Designing a nanobody against an EthD domain-containing protein

The site on this Actinomycetes protein poses a problem of mixed chemistry. Its largely helical surface sets charged residues such as R24, D32 and E77 among nonpolar ones such as V29, L30 and V82, so a binder has to cover greasy patches without stranding charges. Every structure and outcome here comes from computation, and no binding was measured.

Target sequence: MVKLVILLKRAPGMSLEEFAAYHRDHHAVLIDSVPETARYIRKSAFSYVADDSAPYDGIVEIWFESDADRVAFFSSESYQNVIRPDEKNFVDPDSVALMVTTERITIGA

Starting nanobody: EVQLVESGGGLVQAGESLRLSCAASGSIADMAAAGWYRQPPGKQREGVAAILKDGITTYAESVKGRFAISKANAKNTVYLQMNSLRPEDTAVYYCKVHLGGEAYWGQGTQVTVSS

Predicted starting complex, target first:
Amino acid sequence: MVKLVILLKRAPGMSLEEFAAYHRDHHAVLIDSVPETARYIRKSAFSYVADDSAPYDGIVEIWFESDADRVAFFSSESYQNVIRPDEKNFVDPDSVALMVTTERITIGA
Amino acid sequence: EVQLVESGGGLVQAGESLRLSCAASGSIADMAAAGWYRQPPGKQREGVAAILKDGITTYAESVKGRFAISKANAKNTVYLQMNSLRPEDTAVYYCKVHLGGEAYWGQGTQVTVSS
């Protein structure tokens, strides 16, 4: 099990409310709808920050069975042609910090 | 609230075609996306095809070139044309529609492809 963590900020000119709504109503629907999501993604979560005091605006967490599955998802036609182009509508591309991790659940397993 | 009813499943031989229909109880003109999913015997549900509001379609690699998703807004129906069927396409097929900020699922229709 591999966990991808992404920290990001909203596109310039968006409010936090607009950013959250765009993700909820547009971007998350694209991700949920493409066939590769059900094939490769085991679990995902998007955290919206509570206010402007946070150093980032959103946190993405995606669980894959293997690193090969992570690579396969992001190399897919659906990601490249549908999901990635939509990121420009709500994410500042210069803000993205990406970490591939392994997760150890300490409480609540 | 929208109800989805799948139809068009059945038993067919390898190489044959089927057309699945997903009839919605209300308008789908403003849907954000619709898709077909399948659950093979003893396996997890997997994505098959999707059609987005703007008409862009995506397909799982295993069905690309054989299956085609479409919609008819006037009939509030999403379709899956399945050509050149193989035994490995045997599954319960489910329709999913994103509408009004919610996701709705049908109850599924069985497709069985014999060799």

Residues are numbered sequentially along each chain, with no antibody numbering scheme. Each candidate carries one mutation in the nanobody and is compared with the current lead, which at first is the starting design.

1. What does A32K do in CDR1? It is predicted to improve binding, and becomes the current lead. Lysine rests against the target's V29, as alanine did, so the contacts leave the gain unexplained. Its positive charge may suit the target's nearby D25, although no salt bridge appears.

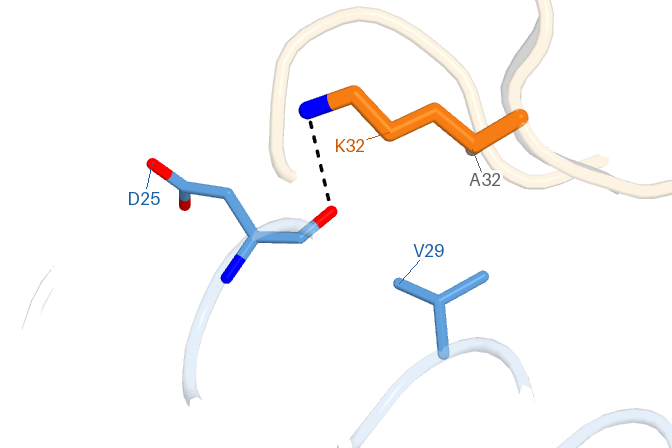
A32K beside the target's D25 and V29, with the old side chain gray, the new one orange and target residues blue. These views use one predicted model apiece and draw its polar contacts as dashes; a bond that most other predictions lack is treated as absent in the text.

2. How does T58N fare in CDR2? It is predicted to impair binding severely. Threonine grazes the target's V34, P35, S78 and V82, whereas the asparagine candidate cannot be placed reliably on the target. A more polar amide probably suits this mostly nonpolar patch poorly.

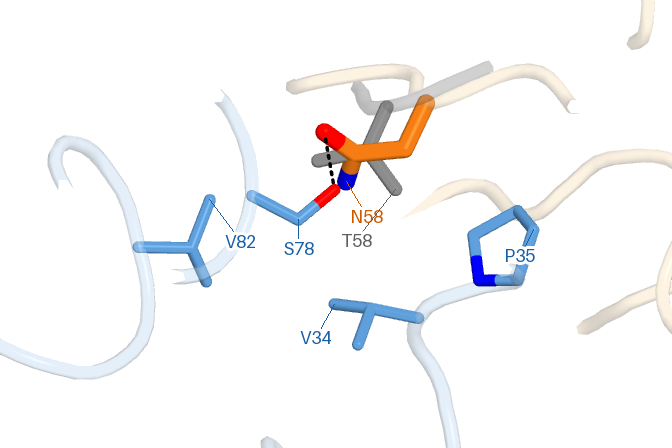
T58N with the target's V34, P35, S78 and V82.

3. What follows from G101A in CDR3? Predicted binding improves, and the mutation is carried forward. Glycine had no stable contact, but alanine's methyl group lies against the target's R24. The nanobody's K96 also gains a hydrogen bond to the backbone of target D32, while its A50 loses contact with target S33. Alanine may both add contact and steady the loop.

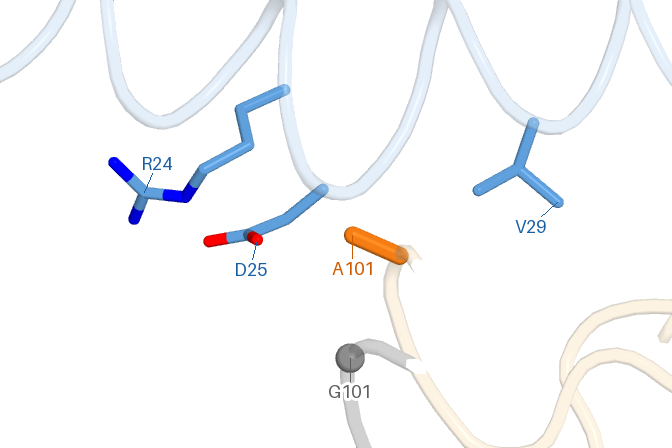
G101A with the target's R24, D25 and V29.

4. What is the effect of K96G in CDR3? The model predicts greatly impaired binding. Lysine holds the target's D32 through both a salt bridge and a backbone hydrogen bond. Glycine can supply neither, and no trustworthy complex emerges, which suggests that this pairing anchors the interface.

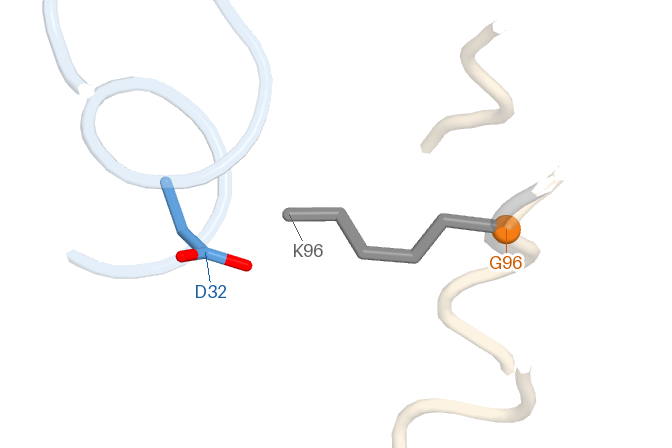
K96G, overlaid on the current lead's pose, with the target's D32.

5. How about A33F in CDR1? This candidate is predicted to impair binding sharply. The nanobody's alanine only brushes the target's V29 and S33, and with phenylalanine the binding mode becomes uncertain. There may be too little room for a ring.

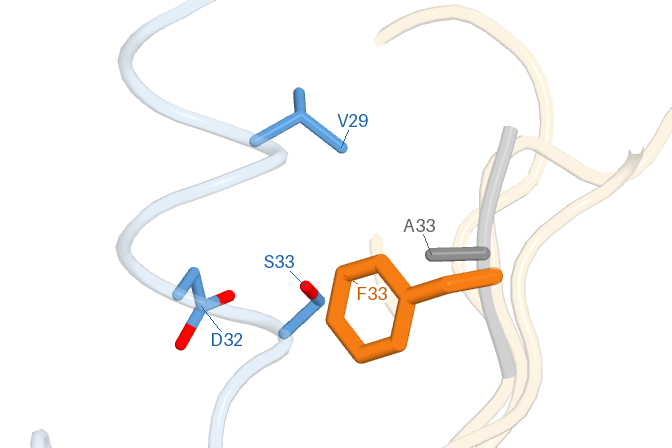
A33F with the target's V29, D32 and S33.

6. What happens with H98Y in CDR3? Predicted binding is heavily impaired. Like histidine, tyrosine lies against the target's V29 and D32 and hydrogen bonds to D32, but the nanobody's K96 loses its bond to that residue's backbone. The larger ring may disturb the arrangement around D32, though the contacts hardly account for so large a drop.

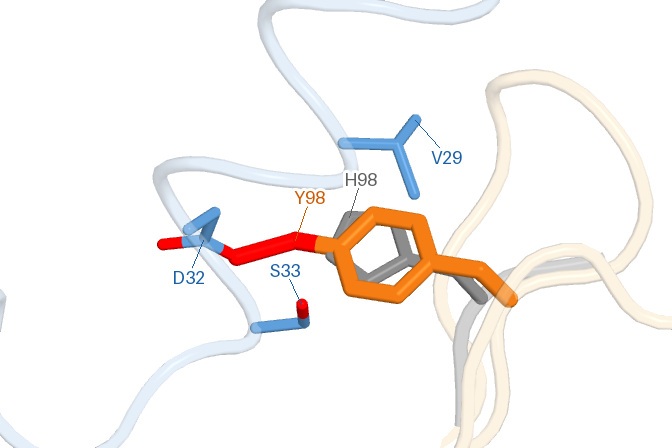
H98Y with the target's V29, D32 and S33.

7. Where does K96R leave the design? It is predicted to impair binding. Arginine keeps the salt bridge to the target's D32 but loses the backbone hydrogen bond, and a new contact between the nanobody's H98 and target S33 does not compensate. Lysine's shape seems to matter as well as its charge.

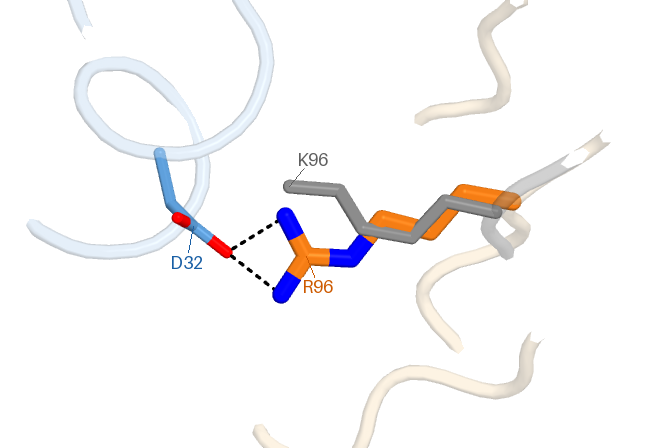
K96R with the target's D32.

8. What does G100Y do in CDR3? The prediction is impaired binding. Glycine and tyrosine both merely skim the target's V29, so the contacts offer no explanation. Possibly the loop relies on glycine's backbone freedom.

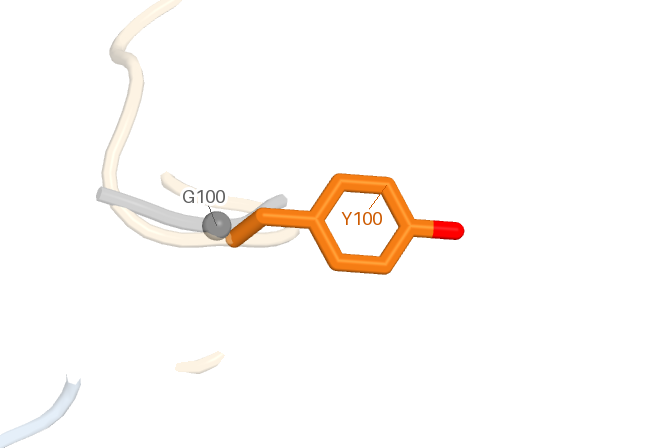
G100Y, with no target residue close enough to draw.

9. How does CDR2 respond to L52P? Binding is predicted to be strongly impaired. Leucine nestles against the target's L30 and V82, while proline yields no dependable pose. Proline is shorter and restricts the backbone, so it may both give up that nonpolar contact and distort the loop.

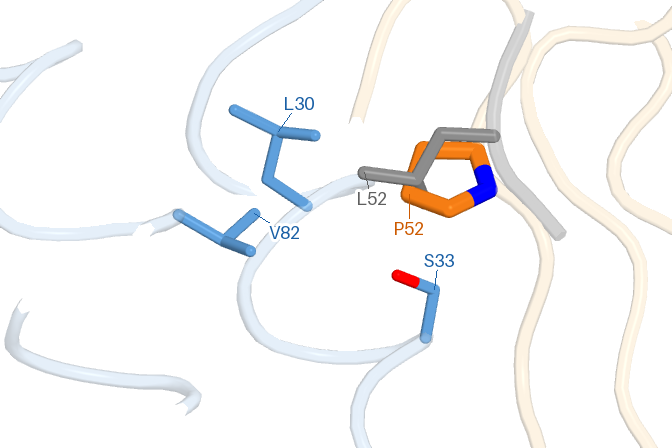
L52P with the target's L30, S33 and V82.

10. What comes of T58W? It is predicted to impair binding by a wide margin. Threonine lightly touches the target's V34, P35 and S78, but with tryptophan the model finds no convincing placement for the nanobody. The double ring is probably too bulky for this spot.

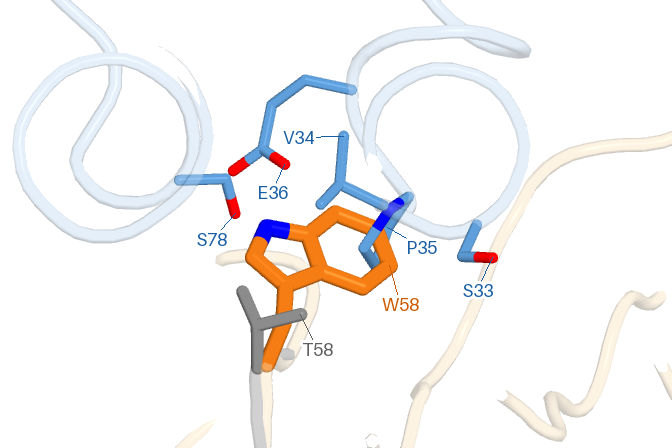
T58W, overlaid on the current lead's pose, with the target's S33, V34, P35, E36 and S78.

11. What comes of T58V? It is predicted to improve binding, and this candidate becomes the current lead. Valine keeps threonine's branched shape but swaps the hydroxyl for a methyl, turning glancing contact into close packing against the target's V34 and P35. Together with the asparagine and tryptophan results, this points to a preference for a compact, nonpolar side chain.

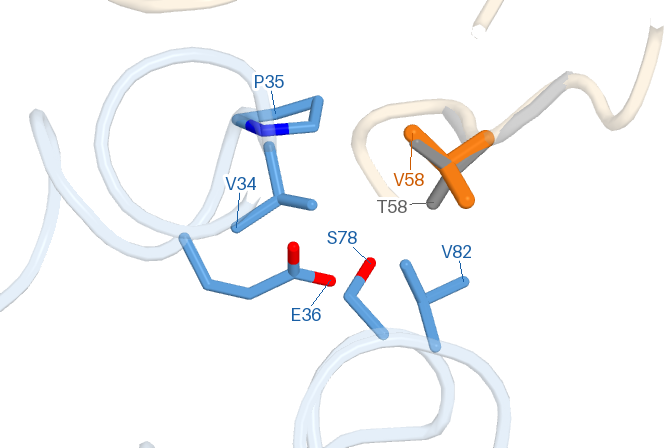
T58V with the target's V34, P35, E36, S78 and V82.

12. How does K96H fare? Predicted binding is impaired. Histidine hydrogen bonds to the target's D32, but lysine's salt bridge and backbone bond are gone. Being shorter and mostly uncharged at neutral pH, histidine is probably a weaker partner for aspartate.

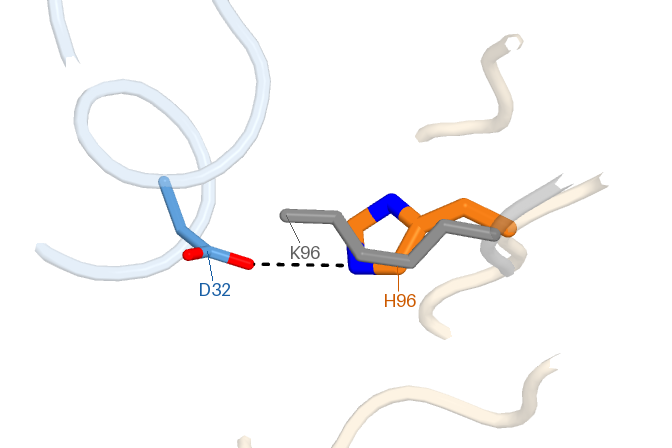
K96H with the target's D32.

13. What does the reversal A101G do? It is predicted to impair binding. The contact with the target's R24 disappears, along with the hydrogen bond from the nanobody's K96 to the backbone of target D32. Both arrived with alanine, which supports the idea that one methyl group helps position CDR3.

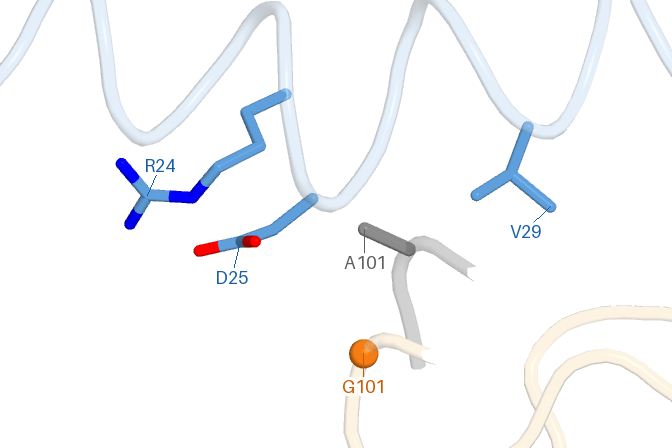
A101G with the target's R24, D25 and V29.

14. What is the effect of L52M? Predicted binding is essentially unchanged, and the current lead keeps leucine. Methionine retains contact with the target's V82 and trades L30 for S33, while the nanobody's V58 picks up target S78. A flexible nonpolar chain of similar size appears to serve about equally well.

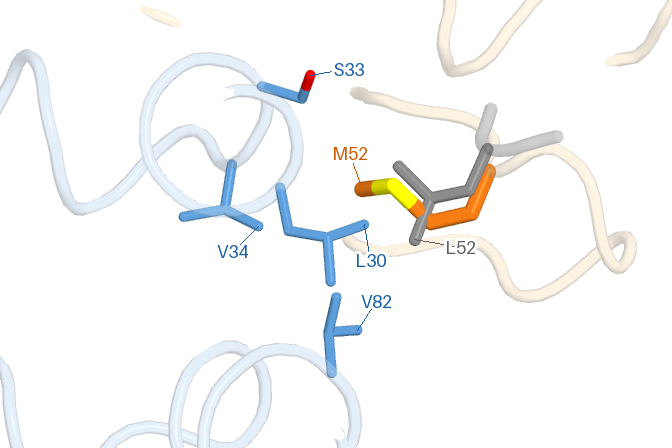
L52M with the target's L30, S33, V34 and V82.

15. What happens with D30G in CDR1? It makes little difference to predicted binding and is not carried forward. Neither aspartate nor glycine at this nanobody position makes a lasting contact with the target, so there is probably little to gain or lose.

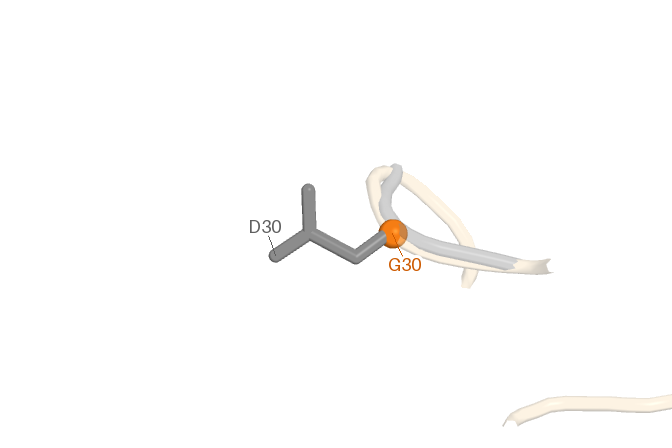
D30G, with no target residue close enough to draw.

16. Where does H98F leave the design? It is predicted to impair binding greatly. Phenylalanine still covers the target's V29 and D32 and adds S33, but it cannot hydrogen bond to D32, and the nanobody's K96 again loses its backbone bond. Since tyrosine kept the hydrogen bond from position 98 and also fared badly, histidine's smaller ring may matter alongside its polarity.

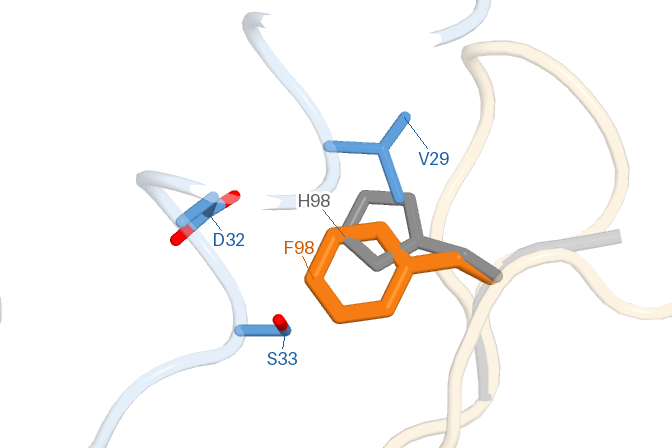
H98F with the target's V29, D32 and S33.

17. What follows from K96Y? Severely impaired binding is predicted. Lysine's two links to the target's D32 give way to a complex that cannot be modelled with confidence. A bulky, neutral ring presumably cannot stand in for a slender, charged chain.

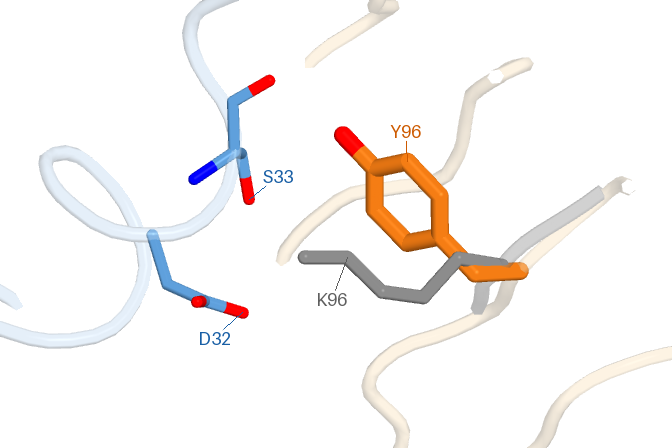
K96Y, overlaid on the current lead's pose, with the target's D32 and S33.

18. How about G100F? The model predicts sharply impaired binding. Phenylalanine, like glycine, only grazes the target's V29, so the ring earns no useful packing. The contacts explain neither the loss nor why it exceeds tyrosine's.

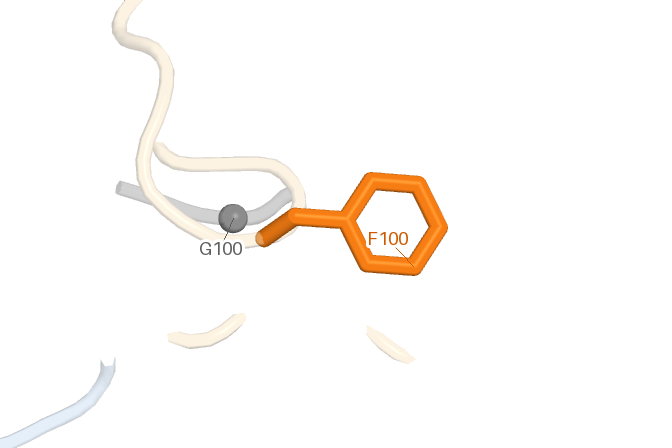
G100F, with no target residue close enough to draw.

19. What does G100P do? It is predicted to impair binding. The faint contact with the target's V29 goes, the nanobody's A101 leaves target R24, and its K96 loses the bond to the backbone of target D32. A new salt bridge from nanobody K32 to target D25 does not offset this. All the replacements at position 100 are consistent with a loop that needs glycine's flexibility or small size.

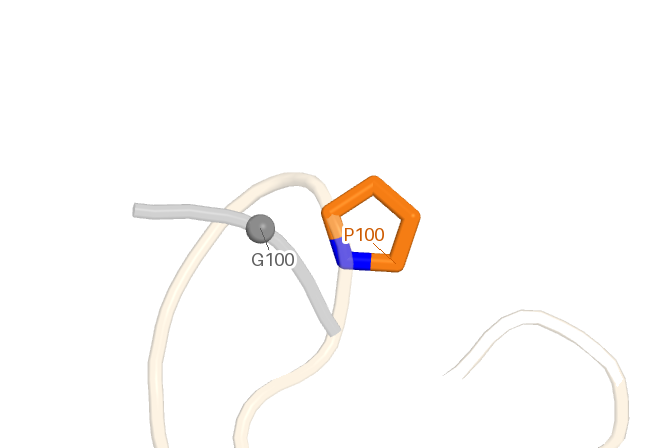
G100P, with no target residue close enough to draw.

The best design overall is candidate 11, which combines A32K, G101A and T58V. It is predicted to bind far better than the starting nanobody, and its interface is modelled with confidence.

Final nanobody: EVQLVESGGGLVQAGESLRLSCAASGSIADMKAAGWYRQPPGKQREGVAAILKDGITVYAESVKGRFAISKANAKNTVYLQMNSLRPEDTAVYYCKVHLGAEAYWGQGTQVTVSS

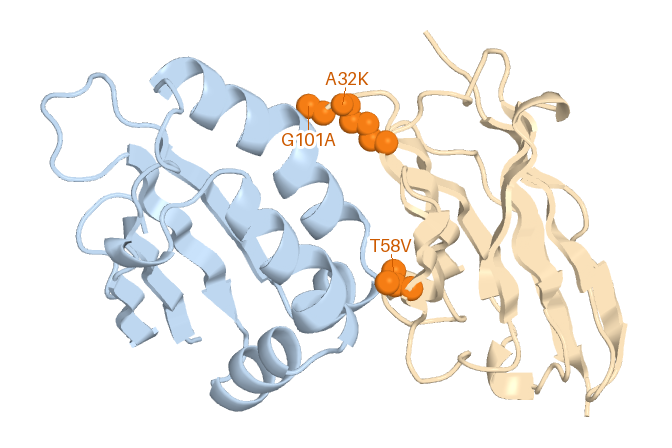
The final complex, with the target pale blue, the nanobody pale orange and the side chains changed by A32K, T58V and G101A as orange spheres.

What does this target want from a binder? Above all, the predictions favor precise partners for its D32: lysine at nanobody position 96 for a salt bridge and a backbone hydrogen bond, and histidine at 98 for a further hydrogen bond and packing against target V29. The nanobody's Y37 also bonds to the backbone of target D32, its K64 pairs with target E77 and its A50 meets target S33, although these three were never mutated.

Around that polar center, the predictions favor modestly sized nonpolar side chains: valine at 58 against the target's V34 and P35, leucine or methionine at 52 against its V82, and alanine at 101 against its R24. Lysine is preferred to alanine at nanobody position 32, and glycine is best kept at 100. The changes to avoid are large aromatic rings at nanobody positions 33, 58, 96, 98 and 100, proline at 52 or 100, asparagine at 58, and anything that loosens the modelled hold on the target's D32.